Client: The target is a DUF4878 domain-containing protein from Bacteroidota, possibly just one domain of it: MTKRIFSIFLIALVFISCNNNEKPTTAIDTGRLFIRTTLDGNFTDAEPLLYKDTINIELFDSYKNFYNSHISEADKKSYKESDYTINKYQDLNDSTAVINYSNSYMKKPMEVKIIRDKGEWKIDFKHTSAGNTSN

The starting design is a minibinder of 63 residues: DEEALRRILSSMTEPARERALRVVRLLLEMGGRPIEEAPPETQEEIEQILNLIAPLYYLQNPQ

Predicted structure:
């Protein structure tokens, strides 16, 4: 009886140690994860990062629908294989940050706005932009 | 490219499409006047819609 209980605890500890699904704890890591997951077409992992107001949900659902309906599998693969570069990171205040980045597929500067909500950093998708430059 | 814009609009959720069509009407009524002349809430709605449309356009038409 005792050996079986000890073996179950050891197996459980191994499973716990293999669980790497951790939330990002900084604004920049939240932004990096959002950029990578959207490049991958992994909306299951991207969507939890959103600040869940009505507009962000509507616009992100529209983005997902377009990606799924109108982007060929070859283009999805090219998009997923692309890299990104962070051009600039700004802490605007204690609750707001902005990432300017480019990916090798679109080759356009884009911005991601990240806001702090209830102690967590979230993507404010409605204030994401493309083609934005500092000029 | 009108066909690219049509594909984007057809993919939008109904509420998002209604917002996009309202933005188009507002831009036409403004007749090329600067967006800064519009009320702040109108400016924000125009920016939010353009912020969706531009990345989707580039996703279809990579450089």

Where does it sit on the target?

Consultant: Against a helical stretch that includes the target's Tyr63 and Phe66, and loops around its Met106 and Thr128. Every structure and every shift in binding here is computed, not measured.

Client: Say whether L56F with Q63R raises binding.

Consultant: It doesn't; predicted binding falls sharply. The binder's Leu56 normally rests against the target's Tyr63 and Phe66, and its Gln63 against the target's Lys108. The mutant cannot be placed reliably. A phenyl ring may crowd those aromatics, but either change could be responsible.

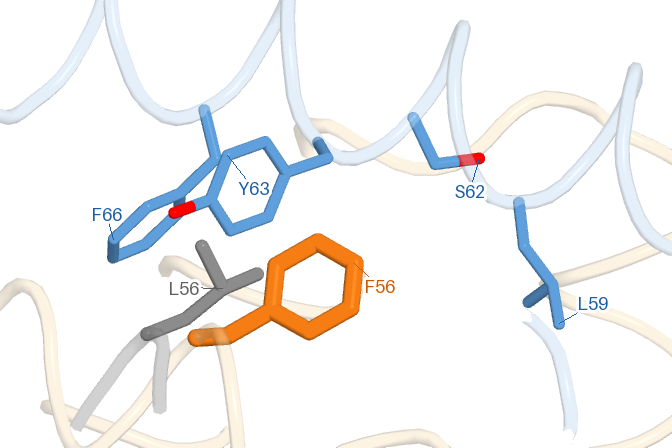
L56F beside target Leu59, Ser62, Tyr63 and Phe66, with the old side chain gray, the new one orange and the target's residues blue. Only one of the repeated predictions is pictured each time, with dashes for its possible hydrogen bonds; the text counts only contacts that most of the models share.

Client: What's the effect of M12F on binding?

Consultant: Negative, as predicted. Both side chains touch target Ser62 from a binder loop, but hydrogen bonds disappear elsewhere, from binder Ser11 to target His70 and from binder Asn51 to the backbone of target Thr128. The stiffer ring may shift how this design sits.

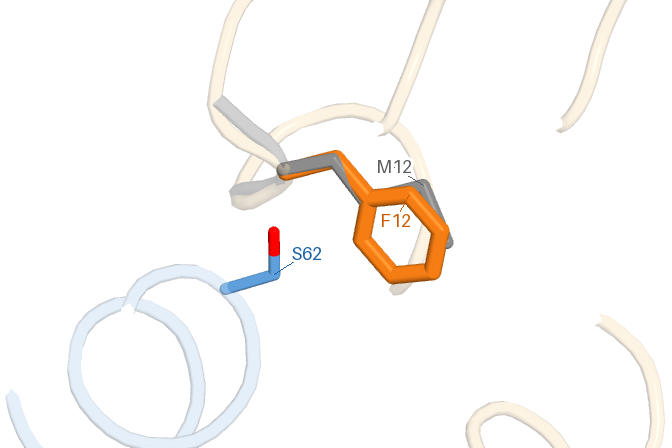
M12F next to target Ser62.

Client: Is the L56V mutant predicted to be the better binder?

Consultant: No, predicted far worse, with no dependable bound arrangement. Valine is shorter than leucine and less suited to a helix, so it probably cannot reproduce the fit against target Tyr63 and Phe66.

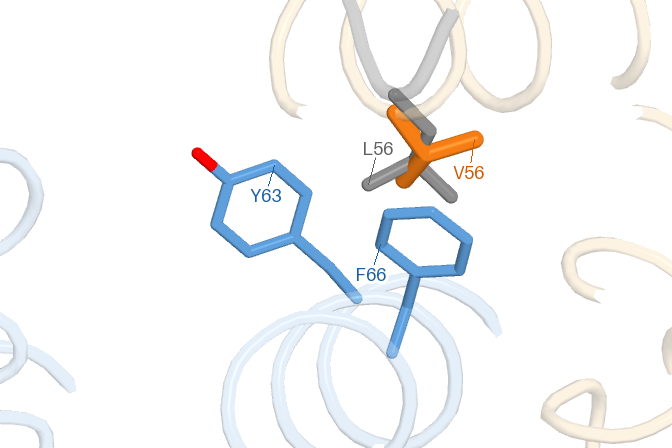
L56V facing target Tyr63 and Phe66.

Client: Describe how the Q60L mutant binds compared with the best design so far.

Consultant: It is expected to bind about as well, so the starting design stays. Leucine lies against target Phe66 as glutamine does, suggesting that this contact needs no amide.

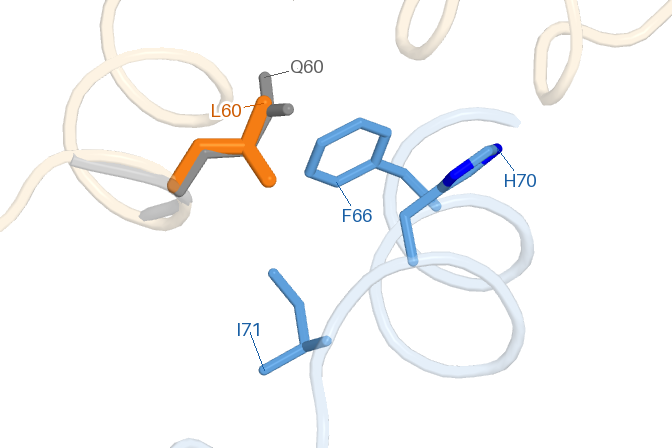
Q60L near target Phe66, His70 and Ile71.

Client: Is M12D with E44Q a gain or a loss, in your view?

Consultant: Seemingly a large loss, with no trustworthy complex predicted. Beforehand, binder Met12 touches target Ser62, and binder Glu44 hydrogen-bonds to target His127. Burying a charge at position 12 could be costly, though the two changes are not separated.

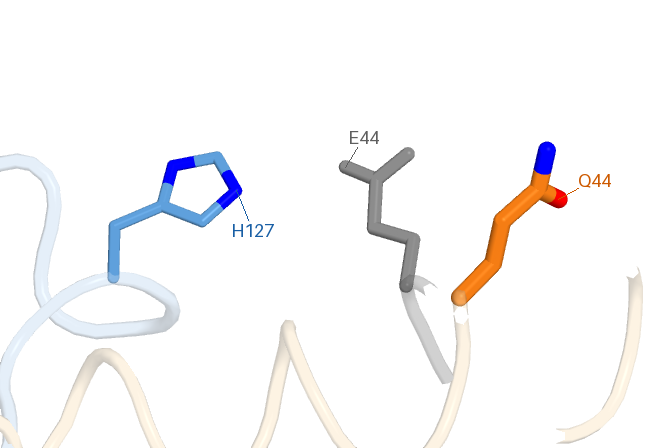
E44Q near target His127, with the mutant laid onto the earlier design's pose.

Client: Say whether Y58A raises binding.

Consultant: It doesn't; it lowers predicted binding. Tyr58, in the binder's third helix, leans on target Met106 and Lys108, whereas alanine only grazes target Tyr79. A methyl group is probably too short to engage that loop.

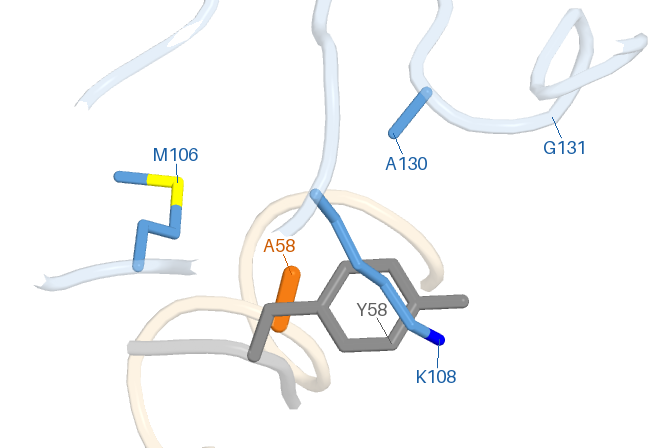
Y58A with target Met106, Lys108, Ala130 and Gly131.

Client: What is the effect of S11H?

Consultant: Negative, by prediction. Ser11, in the binder's first helix, hydrogen-bonds to target His70 and, through its backbone, to target Asn65. Histidine touches target Phe66, Ser69 and His70 but makes neither bond, so a small polar group seems to fit better.

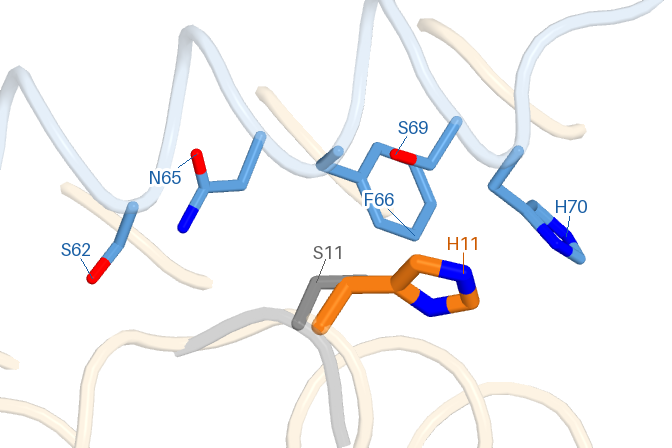
S11H among target Ser62, Asn65, Phe66, Ser69 and His70.

Client: Is the mutant with R7V and Q48W predicted to bind better?

Consultant: No, predicted comparable, and neither change is kept. Valine still meets target His70, and tryptophan retains glutamine's contacts with target Ile55 and Lys126. The extra bulk finds no new partner, while hydrogen bonds to target His70 and His127 drop out.

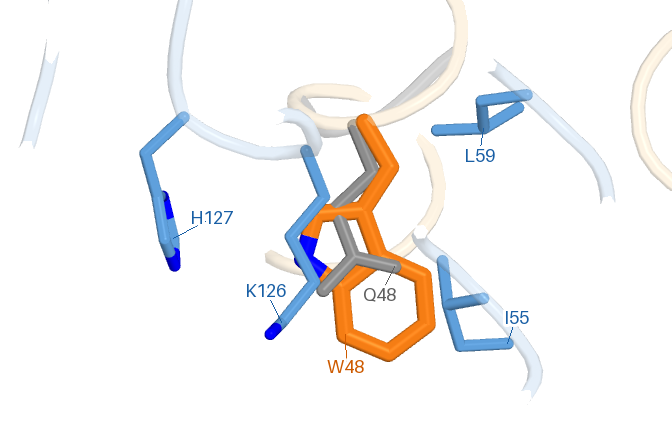
Q48W beside target Ile55, Leu59, Lys126 and His127.

Client: How does the S10T mutant bind compared with the best design so far?

Consultant: Much the same, as modelled. Either residue only brushes target His70 from the first helix, so an added methyl probably has little to act on.

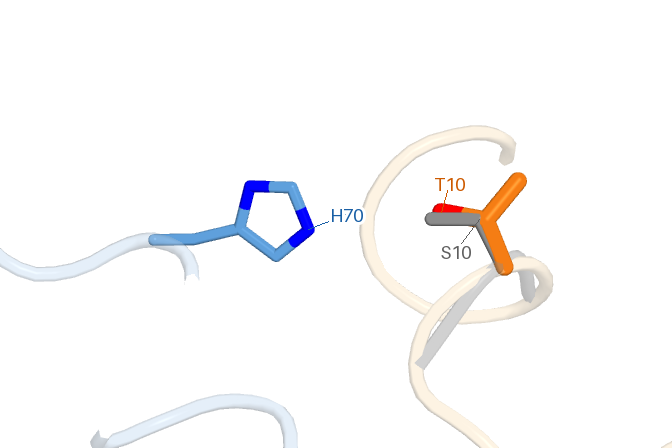
S10T near target His70.

Client: Would you call R19N with Y58L a gain or a loss?

Consultant: A large predicted loss. Arg19, in the binder's second helix, touches target Ile55 and forms a salt bridge with target Glu58. Asparagine lacks that charge, and leucine replaces the ring lying against target Met106 and Lys108. No reliable placement emerges, and either change may contribute.

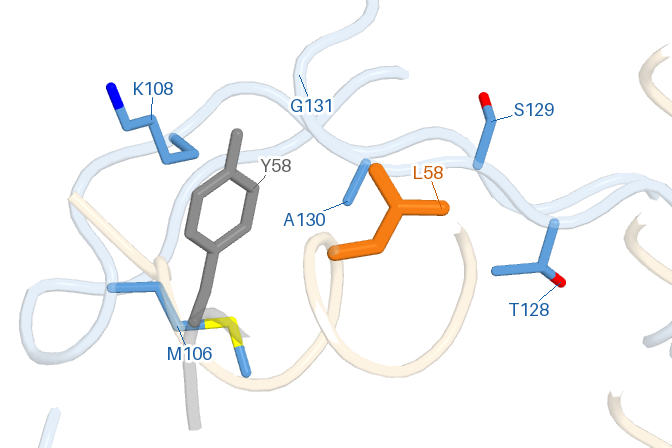
Y58L laid onto the earlier design's pose, with target Met106, Lys108, Thr128, Ser129, Ala130 and Gly131.

Client: Say whether Q48P raises binding.

Consultant: It does in the prediction, and this becomes the best design so far. Proline keeps glutamine's contact with target Lys126 and gives up target Ile55. The contacts don't explain the gain, and proline within a helix, as here, is usually disruptive.

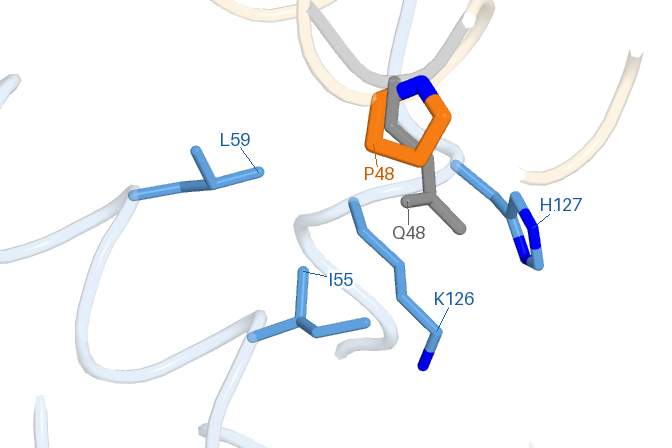
Q48P beside target Ile55, Leu59, Lys126 and His127.

Client: With Q48P in place, what's the effect of R7Y plus E47Q?

Consultant: Strongly negative, as computed. Tyrosine still touches target His70 but lacks the backbone hydrogen bond that binder Arg7 makes to it in this design. Binder Glu47 skims target Lys126, whereas glutamine has no steady partner. Lost charge attraction may matter, but neither change is isolated.

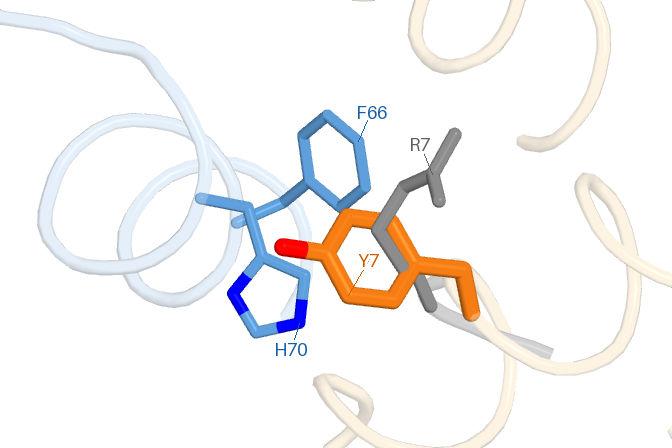
R7Y with target Phe66 and His70.

Client: Is the mutant with L56A and L59R predicted to be the better binder?

Consultant: No, predicted far worse, and its placement is uncertain. Alanine shortens the side chain facing target Tyr63 and Phe66. Arginine brings a charge where binder Leu59 nestles among target Phe66, Ile71, Tyr79 and Met106. Either could plausibly spoil this hydrophobic packing.

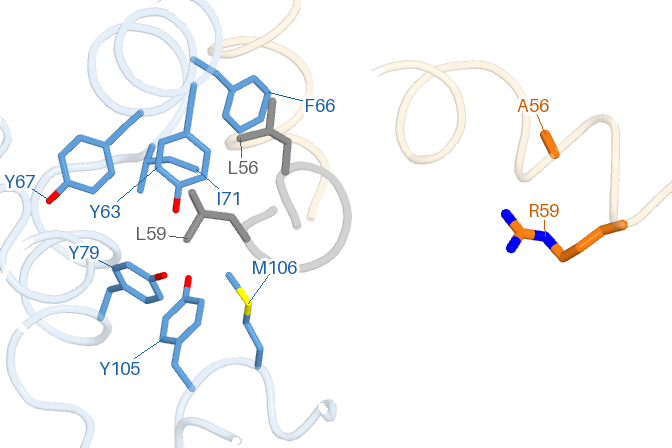
L59R and L56A laid onto the earlier design's pose, with target Tyr63, Phe66, Tyr67, Ile71, Tyr79, Tyr105 and Met106.

Client: Describe how the Y58D mutant binds compared with the best design so far.

Consultant: It is predicted to bind more tightly, so Y58D is carried forward with Q48P. Aspartate keeps tyrosine's contacts with target Met106 and Lys108 and adds a salt bridge to that lysine. Since alanine fares worse than tyrosine, the benefit probably comes from charge pairing more than from smaller size.

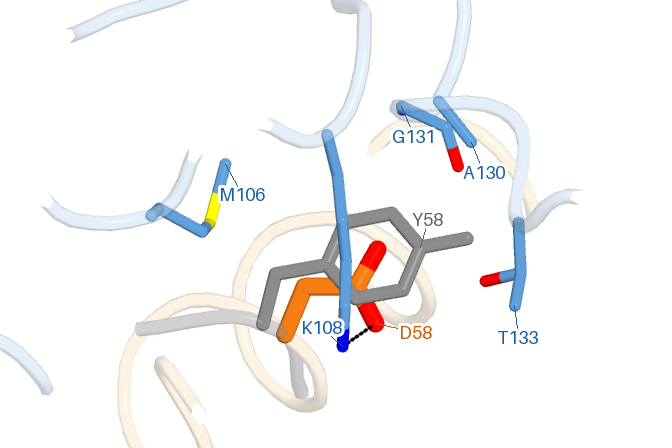
Y58D with target Met106, Lys108, Ala130, Gly131 and Thr133.

Client: Do you see T13R as a gain or a loss?

Consultant: Seemingly a loss, going by the prediction. Arginine forms a salt bridge with target Asp61, which threonine only touches, but this loop position loses its backbone hydrogen bond to target Ser62. Binder Ser11 also loses its bond to target His70. The new charge pair apparently cannot compensate.

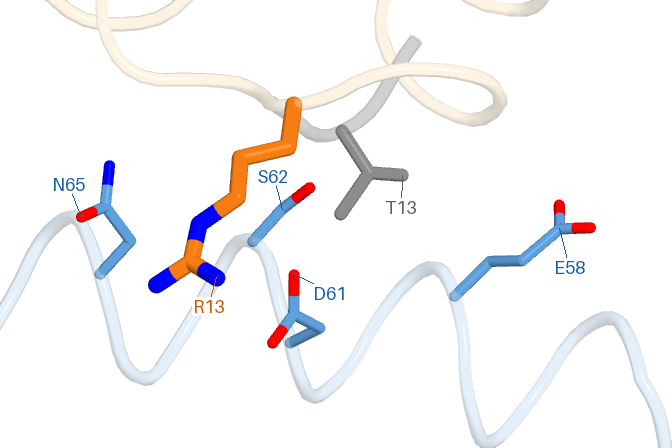
T13R near target Glu58, Asp61, Ser62 and Asn65.

Client: Say whether Q63F raises binding.

Consultant: It doesn't; predicted binding is flat, and glutamine stays. The binder's terminal residue goes from grazing target Met106, Lys107 and Lys108 to resting on target Tyr105. A chain end may be too mobile to profit from that.

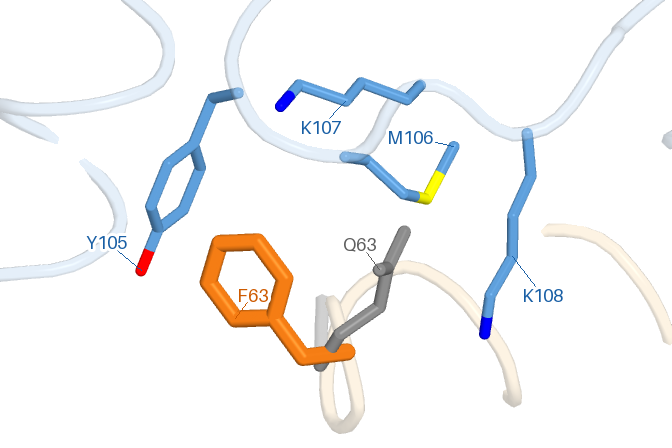
Q63F beside target Tyr105, Met106, Lys107 and Lys108.

Client: What's the effect of L52Q?

Consultant: Negative, by a large predicted margin. Binder Leu52 sits among the target's Leu59, Tyr63 and Phe125. Glutamine hydrogen-bonds to the backbone of target Phe125 but loses target Tyr63, and bonds to target His127 and Thr128 vanish elsewhere. This nonpolar patch probably repays too little of the cost of burying an amide.

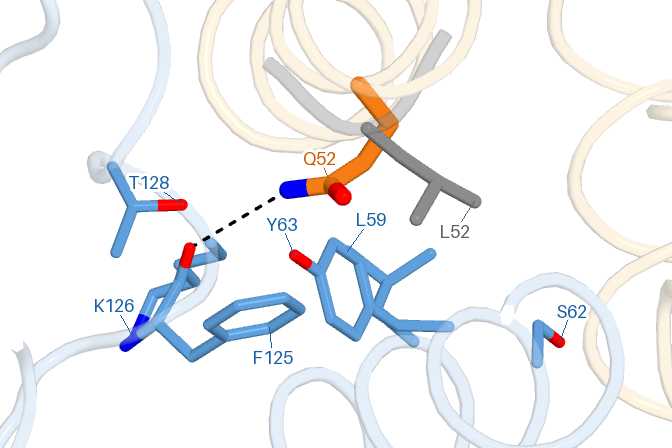
L52Q among target Leu59, Ser62, Tyr63, Phe125, Lys126 and Thr128.

Client: Is the mutant with L59M and Q60R predicted to bind better?

Consultant: No, predicted worse. Methionine keeps leucine's partners and adds target Tyr63 and Tyr67, while arginine stays on target Phe66 and bonds to the backbone of target His70. Binder Asn51 loses its bond to target Thr128, but the contacts give no clear explanation.

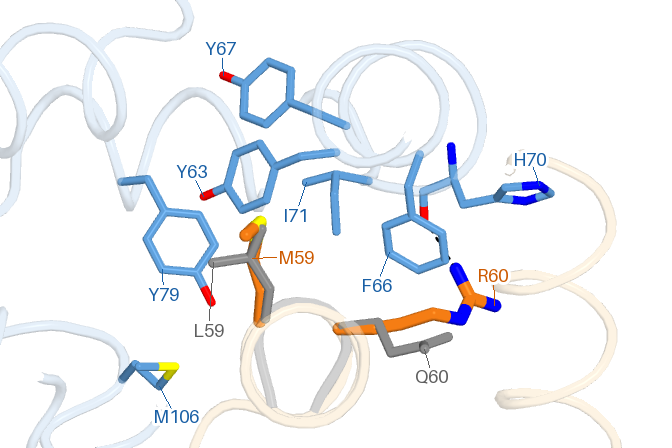
L59M and Q60R with target Tyr63, Phe66, Tyr67, His70, Ile71, Tyr79 and Met106.

Client: How does the mutant with M12F and P55Q bind compared with the best design so far?

Consultant: More tightly, as modelled, and both changes are kept. Binder Phe12 touches target Ser62 as methionine does. In the third helix, binder Gln55 keeps proline's contact with target Met110 and trades target Ala130 for Thr128, hydrogen-bonding to its backbone. Binder Asn51 gives up its bonds to target Lys126 and Thr128. M12F alone fares worse in the starting design, which hints at P55Q, but no mutant isolates that change.

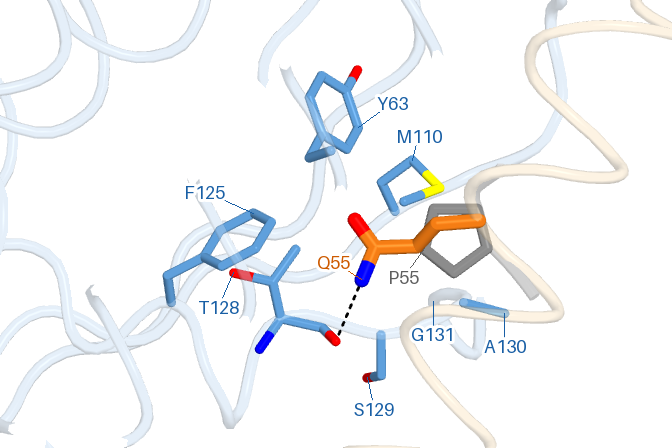
P55Q with target Tyr63, Met110, Phe125, Thr128, Ser129, Ala130 and Gly131.

Client: Which design is best overall?

Consultant: The one carrying M12F, Q48P, P55Q and Y58D, which has a confidently modelled interface and is predicted to bind far better than the start: DEEALRRILSSFTEPARERALRVVRLLLEMGGRPIEEAPPETQEEIEPILNLIAQLYDLQNPQ

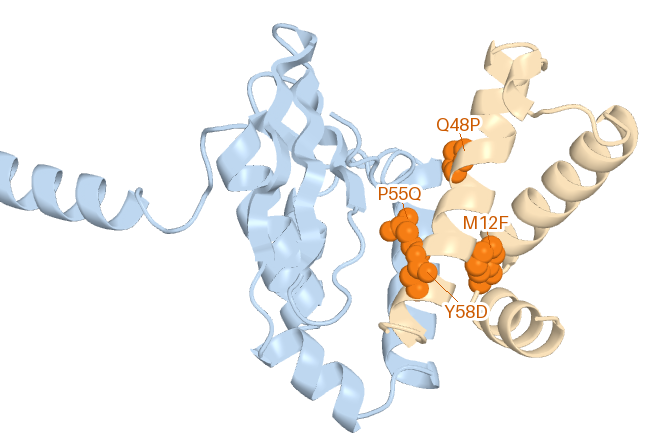
The whole final complex, with the target pale blue, the binder pale orange and the side chains that differ from the start as orange spheres.

Client: What does this target want from a binder?

Consultant: The predictions favor leucines at binder positions 52 and 56, and less certainly 59, along one face of the third helix. They cover the hydrophobic surface around target Tyr63, Phe66, Ile71 and Phe125.

Around that core, they favor well-placed polar groups: binder Asp58 paired with target Lys108, and small hydroxyl-bearing residues at binder positions 11 and 13, by target His70 and Ser62. Binder Arg19 opposite target Glu58, and binder Gln55 at target Thr128 in company with binder Phe12, look useful, though that evidence comes from paired changes. Binder Pro48 is favored for no evident reason.

They disfavor a polar side chain at binder position 52, a shorter one at 56, alanine at 58 and bulky replacements at 11 or 13, and possibly a charge at 12 or 59. The single changes at 10, 60 and 63 make little predicted difference. Even a new salt bridge or hydrogen bond can come with weaker predicted binding, so weigh each against the contacts it displaces.